# Nanobody substitutions against the CBS domain-containing protein of Candidatus Aenigmatarchaeota archaeon

Target sequence, numbered from its first residue: MQVKDVMVPEVKTIAPAATIRQAAQVMKQFHIGSLIVVDKAKLAGIVTDRDILEKVVAPGSVAAKVKVADIMTKKVVMIAPDADVEEAAEVMVARKIKKLPVVEDNSLVGIVTATDICASEPRLMEQISELFQVGKKKVMAG

Starting nanobody, numbered sequentially along the chain: DVQLQASGGGSVQAGGSLRLSCVASQNILKDAISGWYRQVPGSQRERVALIVDDDTFYAGSVEGRFTISRDNAKNSIYLQMNNLKPEDSAVYYCRAYYGSDYWGQGTQVTVSS

This is the structural model for those sequences.
């Protein structure tokens, strides 16, 4: 089973020059918490509703005057569409992320999530379960 | 563009060792998802080992015998293959993914009984 078999090919994107108000409107319209930022067909970053809350709303900035490029995460881990789903799960665990943009020849072709992988291949649930174990106690050595 | 050059294959008797090398023409391996694959004629190419940052992952058939590593200063990944078995005979390909797929040309490993 390959990433392209389980990915969502219709990805909601936004330009880096768009305002955070525009990003929030897209998130509201499509009931989504993240947008892939694309500049001239190339992946430029990712912006989330948490980014908007922490970097725009909480500081009291005006969303219509803040650009997506100003607050987006630029270092985005990607996965190939022909990768097997086990590879995607391994990458998610190694990089501690639950979503991967799917990129082929530097073009965004979809998005795959840990939830999509587990729904399609339940055998991977144990491998991925560490991503969902938020709030586990930290035990400091010595 | 990025090119991968694989080397280090050869013939060895069962129980022997080989070390495969793969050199990238550009410094992308630090950020890439990299690995080794193998293919026997008439079969699908199978993933043998994967390296993501400092984490390594192996096919069950080679775990404990093979070790993948990366040397960022030499722009290279390696596969140390110990206790080789006849079923390990294949063409071995290195792969690096960094927005696009880059594949080495392959190197033949032949393990005789």
């Amino acid at each position: 089973m390959q990433v392209k078999d389980v990915m969502v090919p219709e990805v909601k994107t936004i330009a880096p020059a768009a305002t955070i108000r525009q990003a929030a409107q897209v998130m509201k319209q499509f009931h989504i918490g993240s947008l892939i930022v694309v500049d001239k067909a190339k992946l430029a970053g990712i912006v989330t509703d948490r980014d908007i809350l922490e970097k725009v709303v909480a500081p009291g900035s005006v969303a219509a005057k803040v650009k997506v490029a100003d607050i987006m995460t630029k270092k985005v881990v990607m996965i190939a569409p022909d990768a097997d789903v086990e590879e995607a799960a391994e990458v998610m665990v190694a990089r501690k992320i639950k979503k991967l943009p799917v990129v082929e020849d530097n073009s965004l072709v979809g998005i795959v999530t840990a939830t999509d992988i587990c729904a399609s291949e339940p055998r991977l649930m144990e491998q991925i379960s560490e991503l969902f174990q938020v709030g586990k106690k930290k035990v400091m050595a010595g | 563009d990025v090119q991968l050059q694989a080397s280090g294959g050869g013939s060895v008797q069962a129980g022997g060792s080989l070390r495969l090398s793969c050199v990238a023409s550009q410094n992308i391996l630090k950020d890439a998802i990299s690995g080794w694959y193998r293919q026997v004629p008439g079969s699908q190419r199978e993933r043998v080992a994967l390296i993501v940052d400092d984490d390594t992952f192996y096919a069950g058939s080679v775990e404990g015998r093979f070790t993948i590593s990366r040397d960022n200063a030499k722009n290279s990944i390696y596969l140390q293959m110990n206790n080789l078995k006849p079923e390990d005979s294949a063409v071995y390909y290195c792969r690096a993914y960094y927005g696009s797929d880059y594949w080495g040309q392959g190197t033949q490993v032949t393990v005789s009984s």

Every effect on binding given here comes from a score computed on modelled structures; none was measured in an experiment.

## Ile33 to Thr, Gly99 to Pro

The first mutant combined Ile33 to Thr in CDR1 with Gly99 to Pro in CDR3, and it was a far poorer predicted binder than the starting design, which stayed the incumbent. Ile33 had packed on the target's Val91, a helix residue, while the backbone of Gly99 had hydrogen-bonded with the backbones of target Asp105 and Asn106. The mutant gave no reliable modelled complex, so its own contacts cannot be read. Proline has no backbone N–H and is rigid, which may have disrupted the pairing at 99.

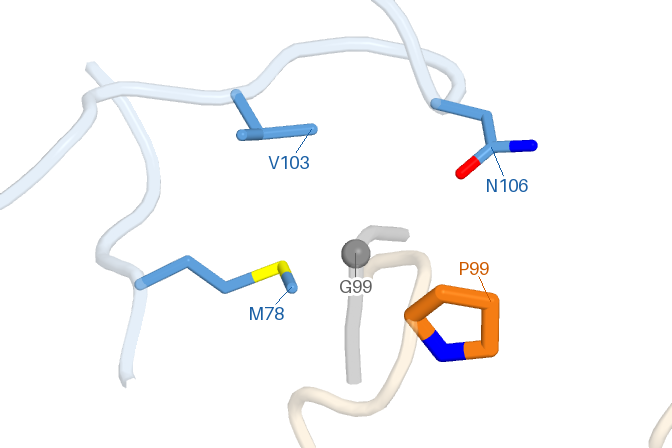
Gly99 to Pro near target residues Met78, Val103 and Asn106, with the old side chain in gray, the new one in orange and the target in blue. Only one of the repeated predictions is pictured each time, with dashes for its possible hydrogen bonds; the text counts only contacts that most of the models share.

## Val52 to Ile, Phe57 to Arg

Two CDR2 substitutions, Val52 to Ile and Phe57 to Arg, were predicted to be harmless together, neither helping nor hurting noticeably, and the incumbent was kept. Val52 had packed on the target's Ala94 and Arg95; Ile52 reached Glu90 and Val91 as well. Phe57 had packed on Glu90 and Ala94, whereas Arg57 kept only Glu90. Ser100 also lost its hydrogen bond to target Asn106. The wider nonpolar contact of Ile52 may have offset the losses.

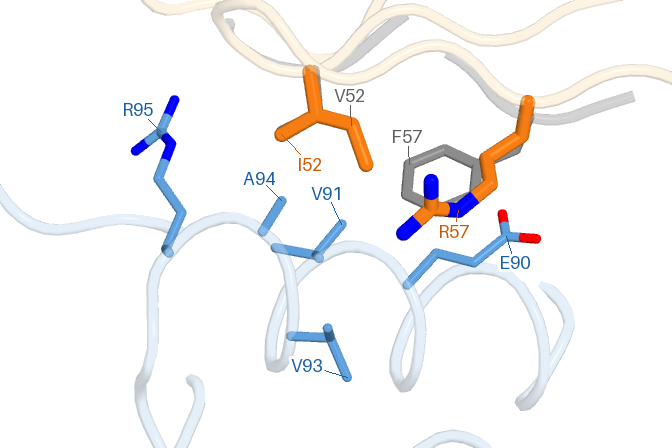
Val52 to Ile and Phe57 to Arg beside target residues Glu90, Val91, Val93, Ala94 and Arg95.

## Asp55 to Lys, Ser100 to Val

With Asp55 to Lys in CDR2 and Ser100 to Val in CDR3, the mutant ranked better than the incumbent and replaced it. Residue 55 packed on the target's Ala94 both before and after. At 100, a hydrogen bond to target Asn106 gave way to packing on Asp105, and the binder's Arg47 newly packed on Glu87. Swapping a negative charge for a positive one may have suited a target surface rich in acidic residues, but Lys55 formed no salt bridge, and the two substitutions were not separated.

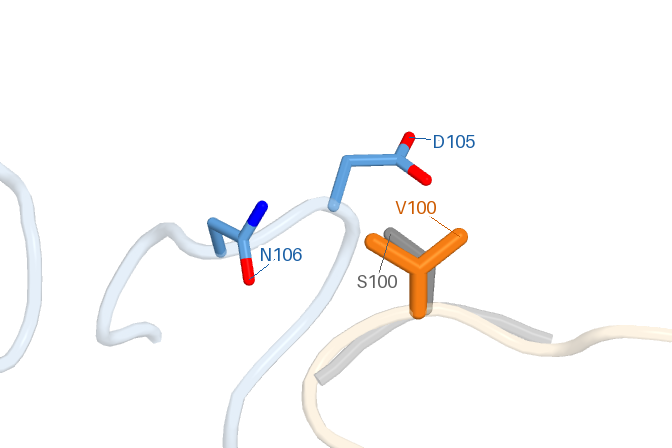
Ser100 to Val next to target residues Asp105 and Asn106.

## Ile33 to Trp, Leu50 to Asn, Val52 to Tyr, Arg95 to Trp

This mutant carried Ile33 to Trp, Leu50 to Asn, Val52 to Tyr and Arg95 to Trp, and it scored far below the incumbent, which stayed in place. Before the change, Ile33 packed on target Val91, Leu50 on Glu87 and Glu90, and Val52 on Ala94 and Arg95, while Arg95 of the binder formed a salt bridge with target Glu87. No dependable complex was modelled afterward. Tryptophan cannot replace arginine's positive charge, one plausible reason among several, since all four changes came together.

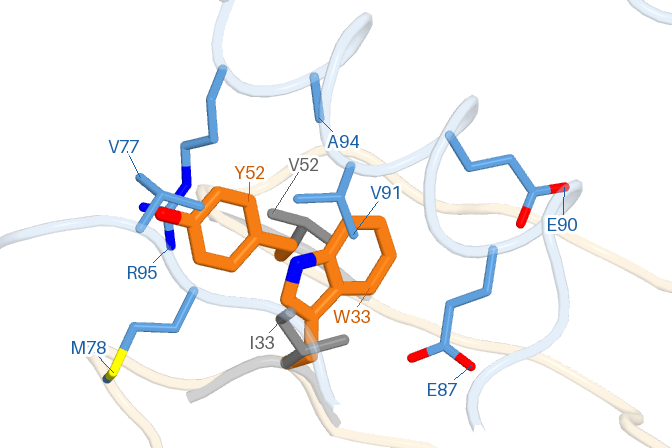
Ile33 to Trp and Val52 to Tyr, laid onto the earlier design's pose, near target residues Val77, Met78, Glu87, Glu90, Val91, Ala94 and Arg95.

## Leu29 to Phe, Ala32 to Gly, Ile33 to Val, Leu50 to Ile

Leu29 to Phe, Ala32 to Gly and Ile33 to Val in CDR1, joined by Leu50 to Ile in CDR2, made a better predicted binder, and this mutant became the incumbent. Residues 29 and 32 had no steady target contact in either version. Val33 touched Glu87 and Val91 only lightly, where Ile33 had packed on Val91; Ile50 still packed on Glu87 and Glu90. Elsewhere, Tyr37 packed on Glu87, Arg47 gained a salt bridge with Glu86, and the Tyr98 side chain hydrogen-bonded to the backbone of Val76, while the binder's Arg95 lost its bridge to Glu87. The added charge pairing at Arg47 may have contributed, but no single substitution can be credited.

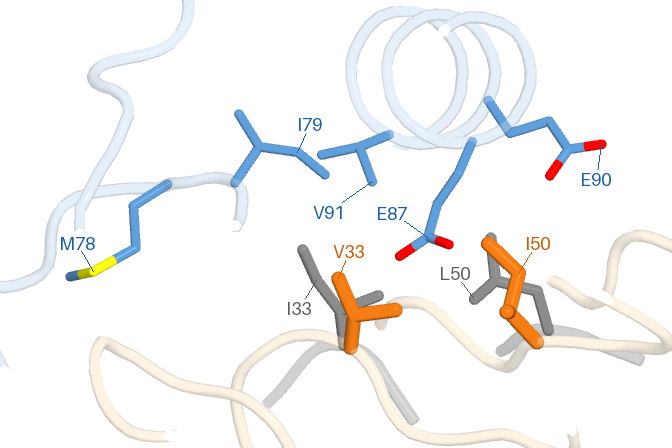
Leu50 to Ile and Ile33 to Val near target residues Met78, Ile79, Glu87, Glu90 and Val91.

## Tyr97 to Trp, Val100 to Asn

Changing Tyr97 to Trp and Val100 to Asn, both in CDR3, was predicted to be very harmful, so the incumbent stood. Tyr97 had packed on the target's Met78, Ile79 and Ala80, with side-chain hydrogen bonds to the backbones of Ile79 and Val103. Trp97 kept the packing and added Val103 to it, but lost both hydrogen bonds. Asn100 exchanged packing on Asp105 for a hydrogen bond to Asn106, and Tyr37 no longer packed on Glu87. Tryptophan's greater bulk may have fitted this spot poorly.

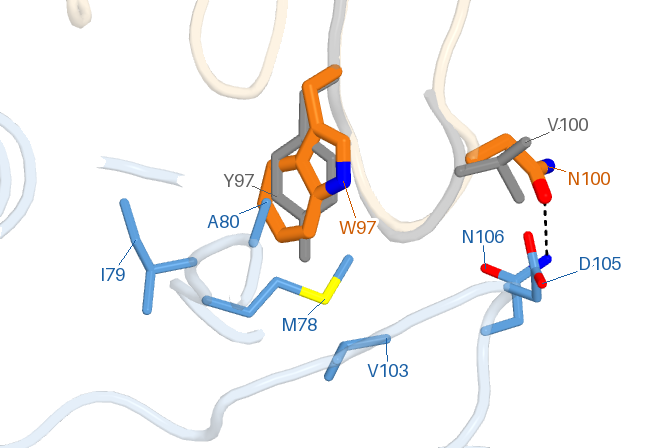
Tyr97 to Trp and Val100 to Asn around target residues Met78, Ile79, Ala80, Val103, Asp105 and Asn106.

## Tyr97 to Phe, Val100 to Ile

The pair Tyr97 to Phe and Val100 to Ile left the mutant level with the incumbent, which was retained. Phe97 lost the tyrosine's hydrogen bonds to the backbones of Ile79 and Val103, yet it packed on Met78, Ile79, Ala80 and Val103. Ile100 packed on Asp105, as valine had, and on Asn106 too. The retained aromatic ring and the extra nonpolar contact may have made up for the missing hydroxyl.

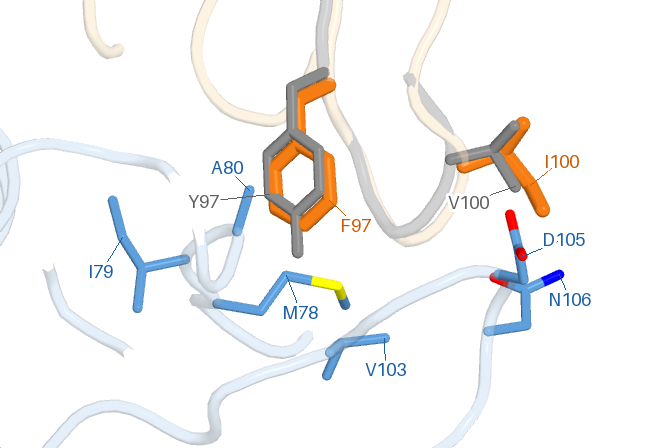
Tyr97 to Phe and Val100 to Ile against target residues Met78, Ile79, Ala80, Val103, Asp105 and Asn106.

## Phe57 to Leu, Arg95 to Glu, Tyr97 to Phe, Val100 to Phe

Here Phe57 to Leu was combined with Arg95 to Glu, Tyr97 to Phe and Val100 to Phe, and the mutant ranked far worse than the incumbent, which was not replaced. Phe57 had packed on Glu90 and Ala94, the binder's Arg95 had formed a salt bridge with target Asp82, and Val100 had packed on Asp105. The modelled complex was too uncertain to show what replaced these contacts. Glutamate at 95 would have set a negative charge against Asp82, which may have hurt. Tyr97 to Phe is a less likely culprit, having been tolerated beside Ile100.

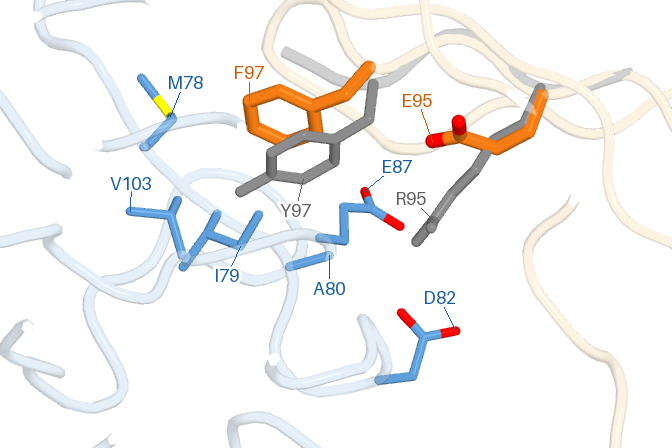
Tyr97 to Phe and Arg95 to Glu, laid onto the earlier design's pose, near target residues Met78, Ile79, Ala80, Asp82, Glu87 and Val103.

## Ile50 to Leu, Val100 to Asp

Returning Ile50 to Leu while changing Val100 to Asp gave a poorer predicted binder, and the incumbent remained. Leu50 packed on Glu87 but no longer on Glu90. Asp100 packed on Asn106 and its side chain hydrogen-bonded to that residue's backbone, replacing valine's packing on Asp105. The backbones of binder Asp31 and Gly32 gained hydrogen bonds to target Arg95, and Val33 packed on Val91. Against that, Tyr37 lost Glu87, Arg47 lost its bridge to Glu86, and Tyr97 lost its bond to Ile79. A negative charge at 100, close to target Asp105, may have been unfavorable.

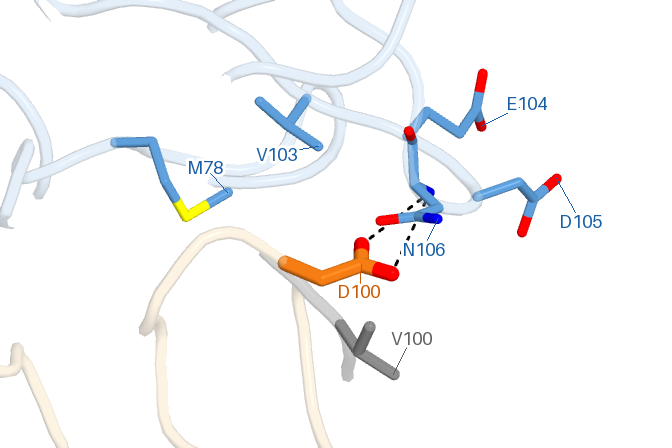
Val100 to Asp near target residues Met78, Val103, Glu104, Asp105 and Asn106.

## Ile50 to Leu, Asp53 to Glu, Tyr58 to Arg, Tyr98 to His

Ile50 to Leu, Asp53 to Glu, Tyr58 to Arg and Tyr98 to His together were predicted to be harmful, and the incumbent was kept. Glu53 preserved both the packing and the salt bridge with target Arg95, as its matching charge would suggest. Leu50 again lost Glu90, and Arg58 lost tyrosine's light touch on that same residue. Tyr98 had packed on Met78 and hydrogen-bonded to the backbone of Val76; His98 only grazed Met78 and Asn106. Val52 gained packing on Val91, but Asp31 lost its salt bridge with target Lys75 and Tyr37 its packing on Glu87. The smaller histidine may have filled the space at 98 less well.

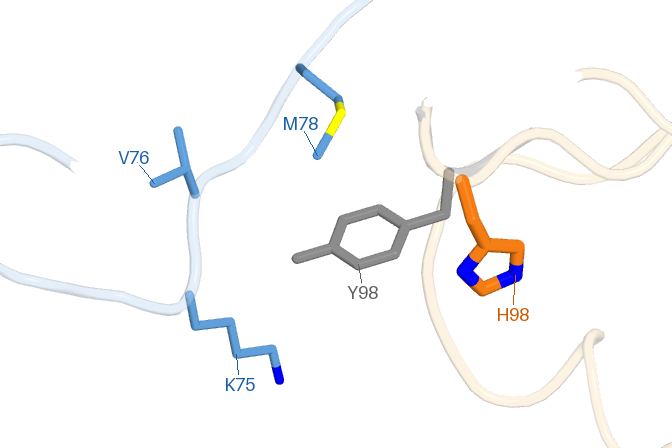
Tyr98 to His beside target residues Lys75, Val76 and Met78.

## Phe57 to Gly, Arg95 to Glu

Phe57 to Gly in CDR2 and Arg95 to Glu in CDR3 produced a mutant predicted to bind far worse than the incumbent, which held its place. The original phenylalanine packed on target Glu90 and Ala94, and the original arginine made a salt bridge with Asp82. No trustworthy complex emerged for the mutant. Reversing the charge opposite Asp82 may have been costly, although glycine also removed the whole side chain at 57, and the two effects cannot be separated.

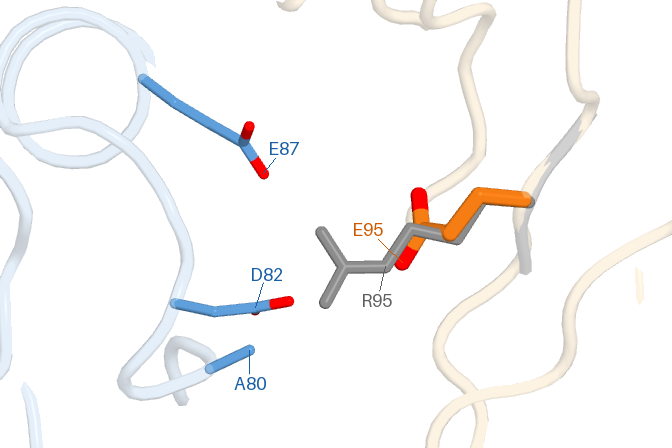
Arg95 to Glu, laid onto the earlier design's pose, near target residues Ala80, Asp82 and Glu87.

## Asp53 to Trp, Phe57 to Lys, Arg95 to Asn, Tyr97 to Met

A mutant with Asp53 to Trp, Phe57 to Lys, Arg95 to Asn and Tyr97 to Met scored far below the incumbent and was not carried forward. Two salt bridges were at stake: binder Asp53 with target Arg95, and binder Arg95 with target Asp82. So was the packing of Phe57 and Tyr97. The model did not settle on a credible complex. Neutral tryptophan and asparagine could not have maintained those charge pairs, a likely part of the problem.

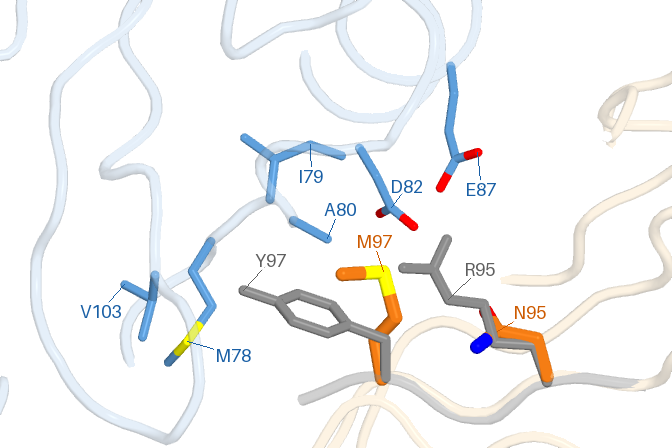
Tyr97 to Met and Arg95 to Asn, laid onto the earlier design's pose, near target residues Met78, Ile79, Ala80, Asp82, Glu87 and Val103.

## Lys55 to Leu, Tyr97 to Leu

Lys55 to Leu and Tyr97 to Leu made a far poorer predicted binder, leaving the incumbent unchanged. Leu55 still packed on Ala94 but lost lysine's side-chain hydrogen bond to that residue's backbone. Leu97 kept Met78 and Ile79, losing Ala80 and both hydrogen bonds. Val33 gained packing on Val91, while Ile50 lost Glu90 and Tyr98 lost its contacts with Val76 and Met78. Leucine, with neither ring nor hydroxyl, may have been too small a replacement at 97.

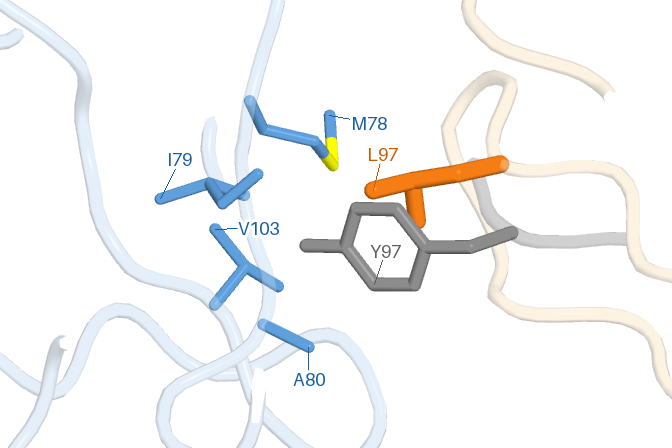
Tyr97 to Leu near target residues Met78, Ile79, Ala80 and Val103.

## Ile50 to Val, Phe57 to Ile, Tyr98 to His, Gly99 to Thr

When Ile50 to Val, Phe57 to Ile, Tyr98 to His and Gly99 to Thr were combined, the mutant ranked far worse, and the incumbent stayed. Val50 only brushed Glu87, and Ile57 kept Glu90 but not Ala94. His98 packed on Val77 and paired backbone to backbone with Met78. Thr99 lost the backbone hydrogen bonds with Asp105 and Asn106, making only light contact with Lys75 through Met78. Arg47 lost its bridges to Asp84 and Glu86, and Val52 its packing on Ala94. Threonine's added side chain may have displaced the loop.

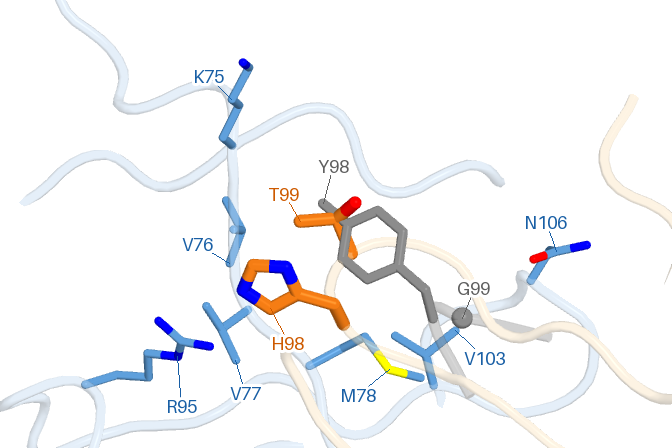
Tyr98 to His and Gly99 to Thr near target residues Lys75, Val76, Val77, Met78, Arg95, Val103 and Asn106.

## Lys30 to Ser, Asp101 to Ser

Lys30 to Ser in CDR1 and Asp101 to Ser in CDR3 were together predicted to be helpful, and the mutant became the new incumbent. Position 30 had no steady target contact before or after. Asp101 had sat near target Asp82, a like charge; Ser101 made no steady contact. Relief of that repulsion may explain the gain, though the substitutions were not tested apart.

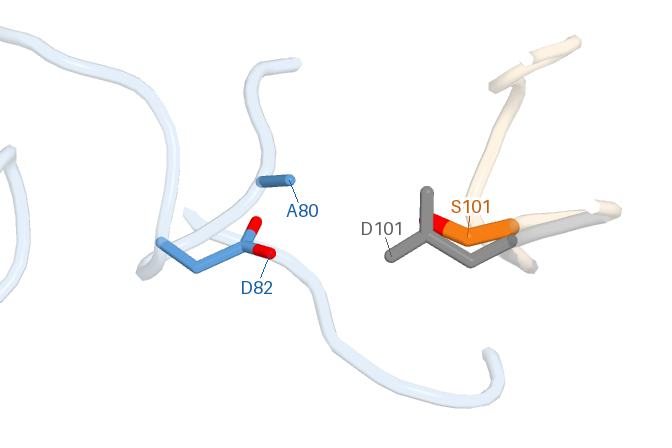
Asp101 to Ser near target residues Ala80 and Asp82.

## Asp31 to Pro, Tyr58 to Arg, Tyr97 to Phe, Gly99 to Asp

The mutant with Asp31 to Pro, Tyr58 to Arg, Tyr97 to Phe and Gly99 to Asp ranked worse than the incumbent, which was retained. Pro31 lost both the packing and the salt bridge with target Lys75. Arg58 touched Glu90 as lightly as tyrosine had. Phe97 still packed on Met78, Ile79 and Ala80 but lost the hydrogen bonds to the backbones of Ile79, Ala80 and Val103. Asp99 kept the backbone pairing with Asp105 and Asn106 and packed on Asn106. Uncharged proline could not pair with Lys75, which may have weakened this edge.

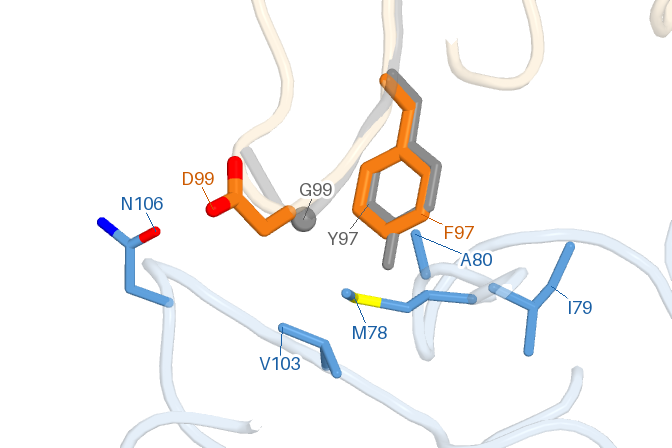
Tyr97 to Phe and Gly99 to Asp near target residues Met78, Ile79, Ala80, Val103 and Asn106.

## Val52 to Trp, Phe57 to Tyr, Arg95 to Glu, Tyr97 to Ser

Val52 to Trp, Phe57 to Tyr, Arg95 to Glu and Tyr97 to Ser gave a mutant predicted to bind far worse, and the incumbent was kept. Val52 had packed on Val91, Ala94 and Arg95 of the target, and Tyr97 had combined packing with three backbone hydrogen bonds. The mutant's placement on the target was too doubtful to interpret. Small, polar serine could not have supplied the aromatic surface lost at 97, though the other changes may have mattered as much.

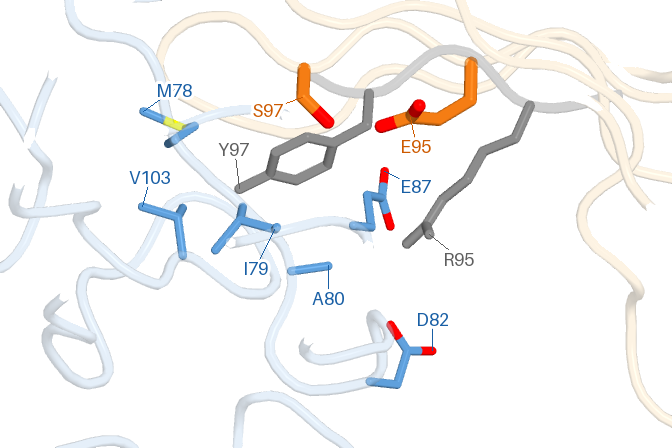
Tyr97 to Ser and Arg95 to Glu near target residues Met78, Ile79, Ala80, Asp82, Glu87 and Val103.

## Val52 to Ala, Asp53 to His, Lys55 to Phe, Tyr98 to Phe

Val52 to Ala, Asp53 to His, Lys55 to Phe and Tyr98 to Phe were jointly predicted to be very harmful, and the incumbent was not displaced. Phe55 packed more widely, on Glu90, Val91 and Ala94, but Ala52 had no steady contact and His53 barely met target Arg95. Phe98 lost the hydrogen bond to Val76 and most of its hold on Met78. Asp31 stopped packing on Lys75, Ile50 on Glu90, and Tyr97 lost its bond to Ala80. Losing the negative charge opposite Arg95 may have weighed heavily.

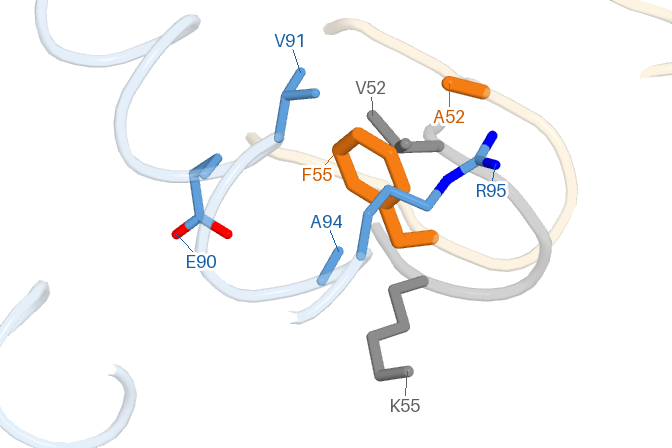
Lys55 to Phe and Val52 to Ala near target residues Glu90, Val91, Ala94 and Arg95.

## Best design overall

The best design was the mutant that introduced Ser30 and Ser101, built on the two earlier improvements. It was predicted to bind far better than the starting nanobody.

Best nanobody sequence: DVQLQASGGGSVQAGGSLRLSCVASQNIFSDGVSGWYRQVPGSQRERVAIIVDDKTFYAGSVEGRFTISRDNAKNSIYLQMNNLKPEDSAVYYCRAYYGVSYWGQGTQVTVSS

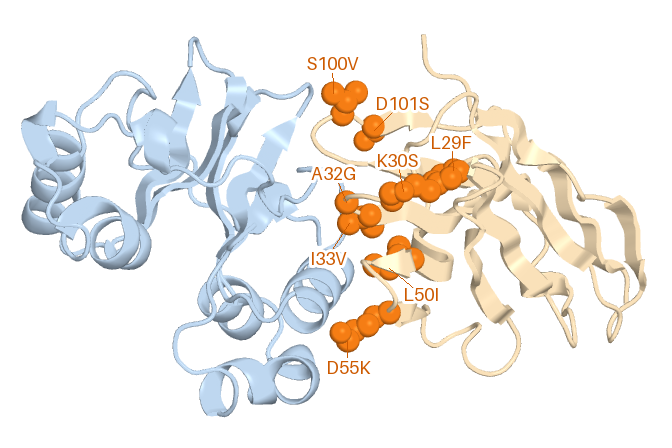
The whole complex, with the target in pale blue, the nanobody in pale orange and the side chains that differ from the start as orange spheres.

## What this target wants from a binder

The predictions favored a nonpolar core framed by matched charges. In CDR3, position 97 called for an aromatic side chain of about tyrosine's size against Met78, Ile79 and Ala80. Phenylalanine was tolerated once, while tryptophan, leucine, methionine and serine all appeared in far poorer mutants. Position 99 favored glycine, whose backbone paired with Asp105 and Asn106. Position 100 favored valine or isoleucine over asparagine or aspartate, and tyrosine at 98 looked better than histidine or phenylalanine.

In CDR2, isoleucine at 50 and valine or isoleucine at 52 suited the helix around Glu87 to Arg95. Phenylalanine at 57 was the safest choice, although arginine was tolerated once. Lysine at 55 was carried in the best design, while leucine and phenylalanine there appeared only in far poorer mutants.

Charges needed the right partners: binder Arg95 faced Asp82, Arg47 faced Asp84, Glu86 and Glu90, Asp53 faced target Arg95, and Asp31 faced Lys75. Arg47 was never substituted, so its importance rests on contacts alone. The predictions advised against negative charge at 95, 100 or 101, and against losing it at 31 or 53. Most of these lessons come from combined substitutions, so the share owed to each position remains uncertain.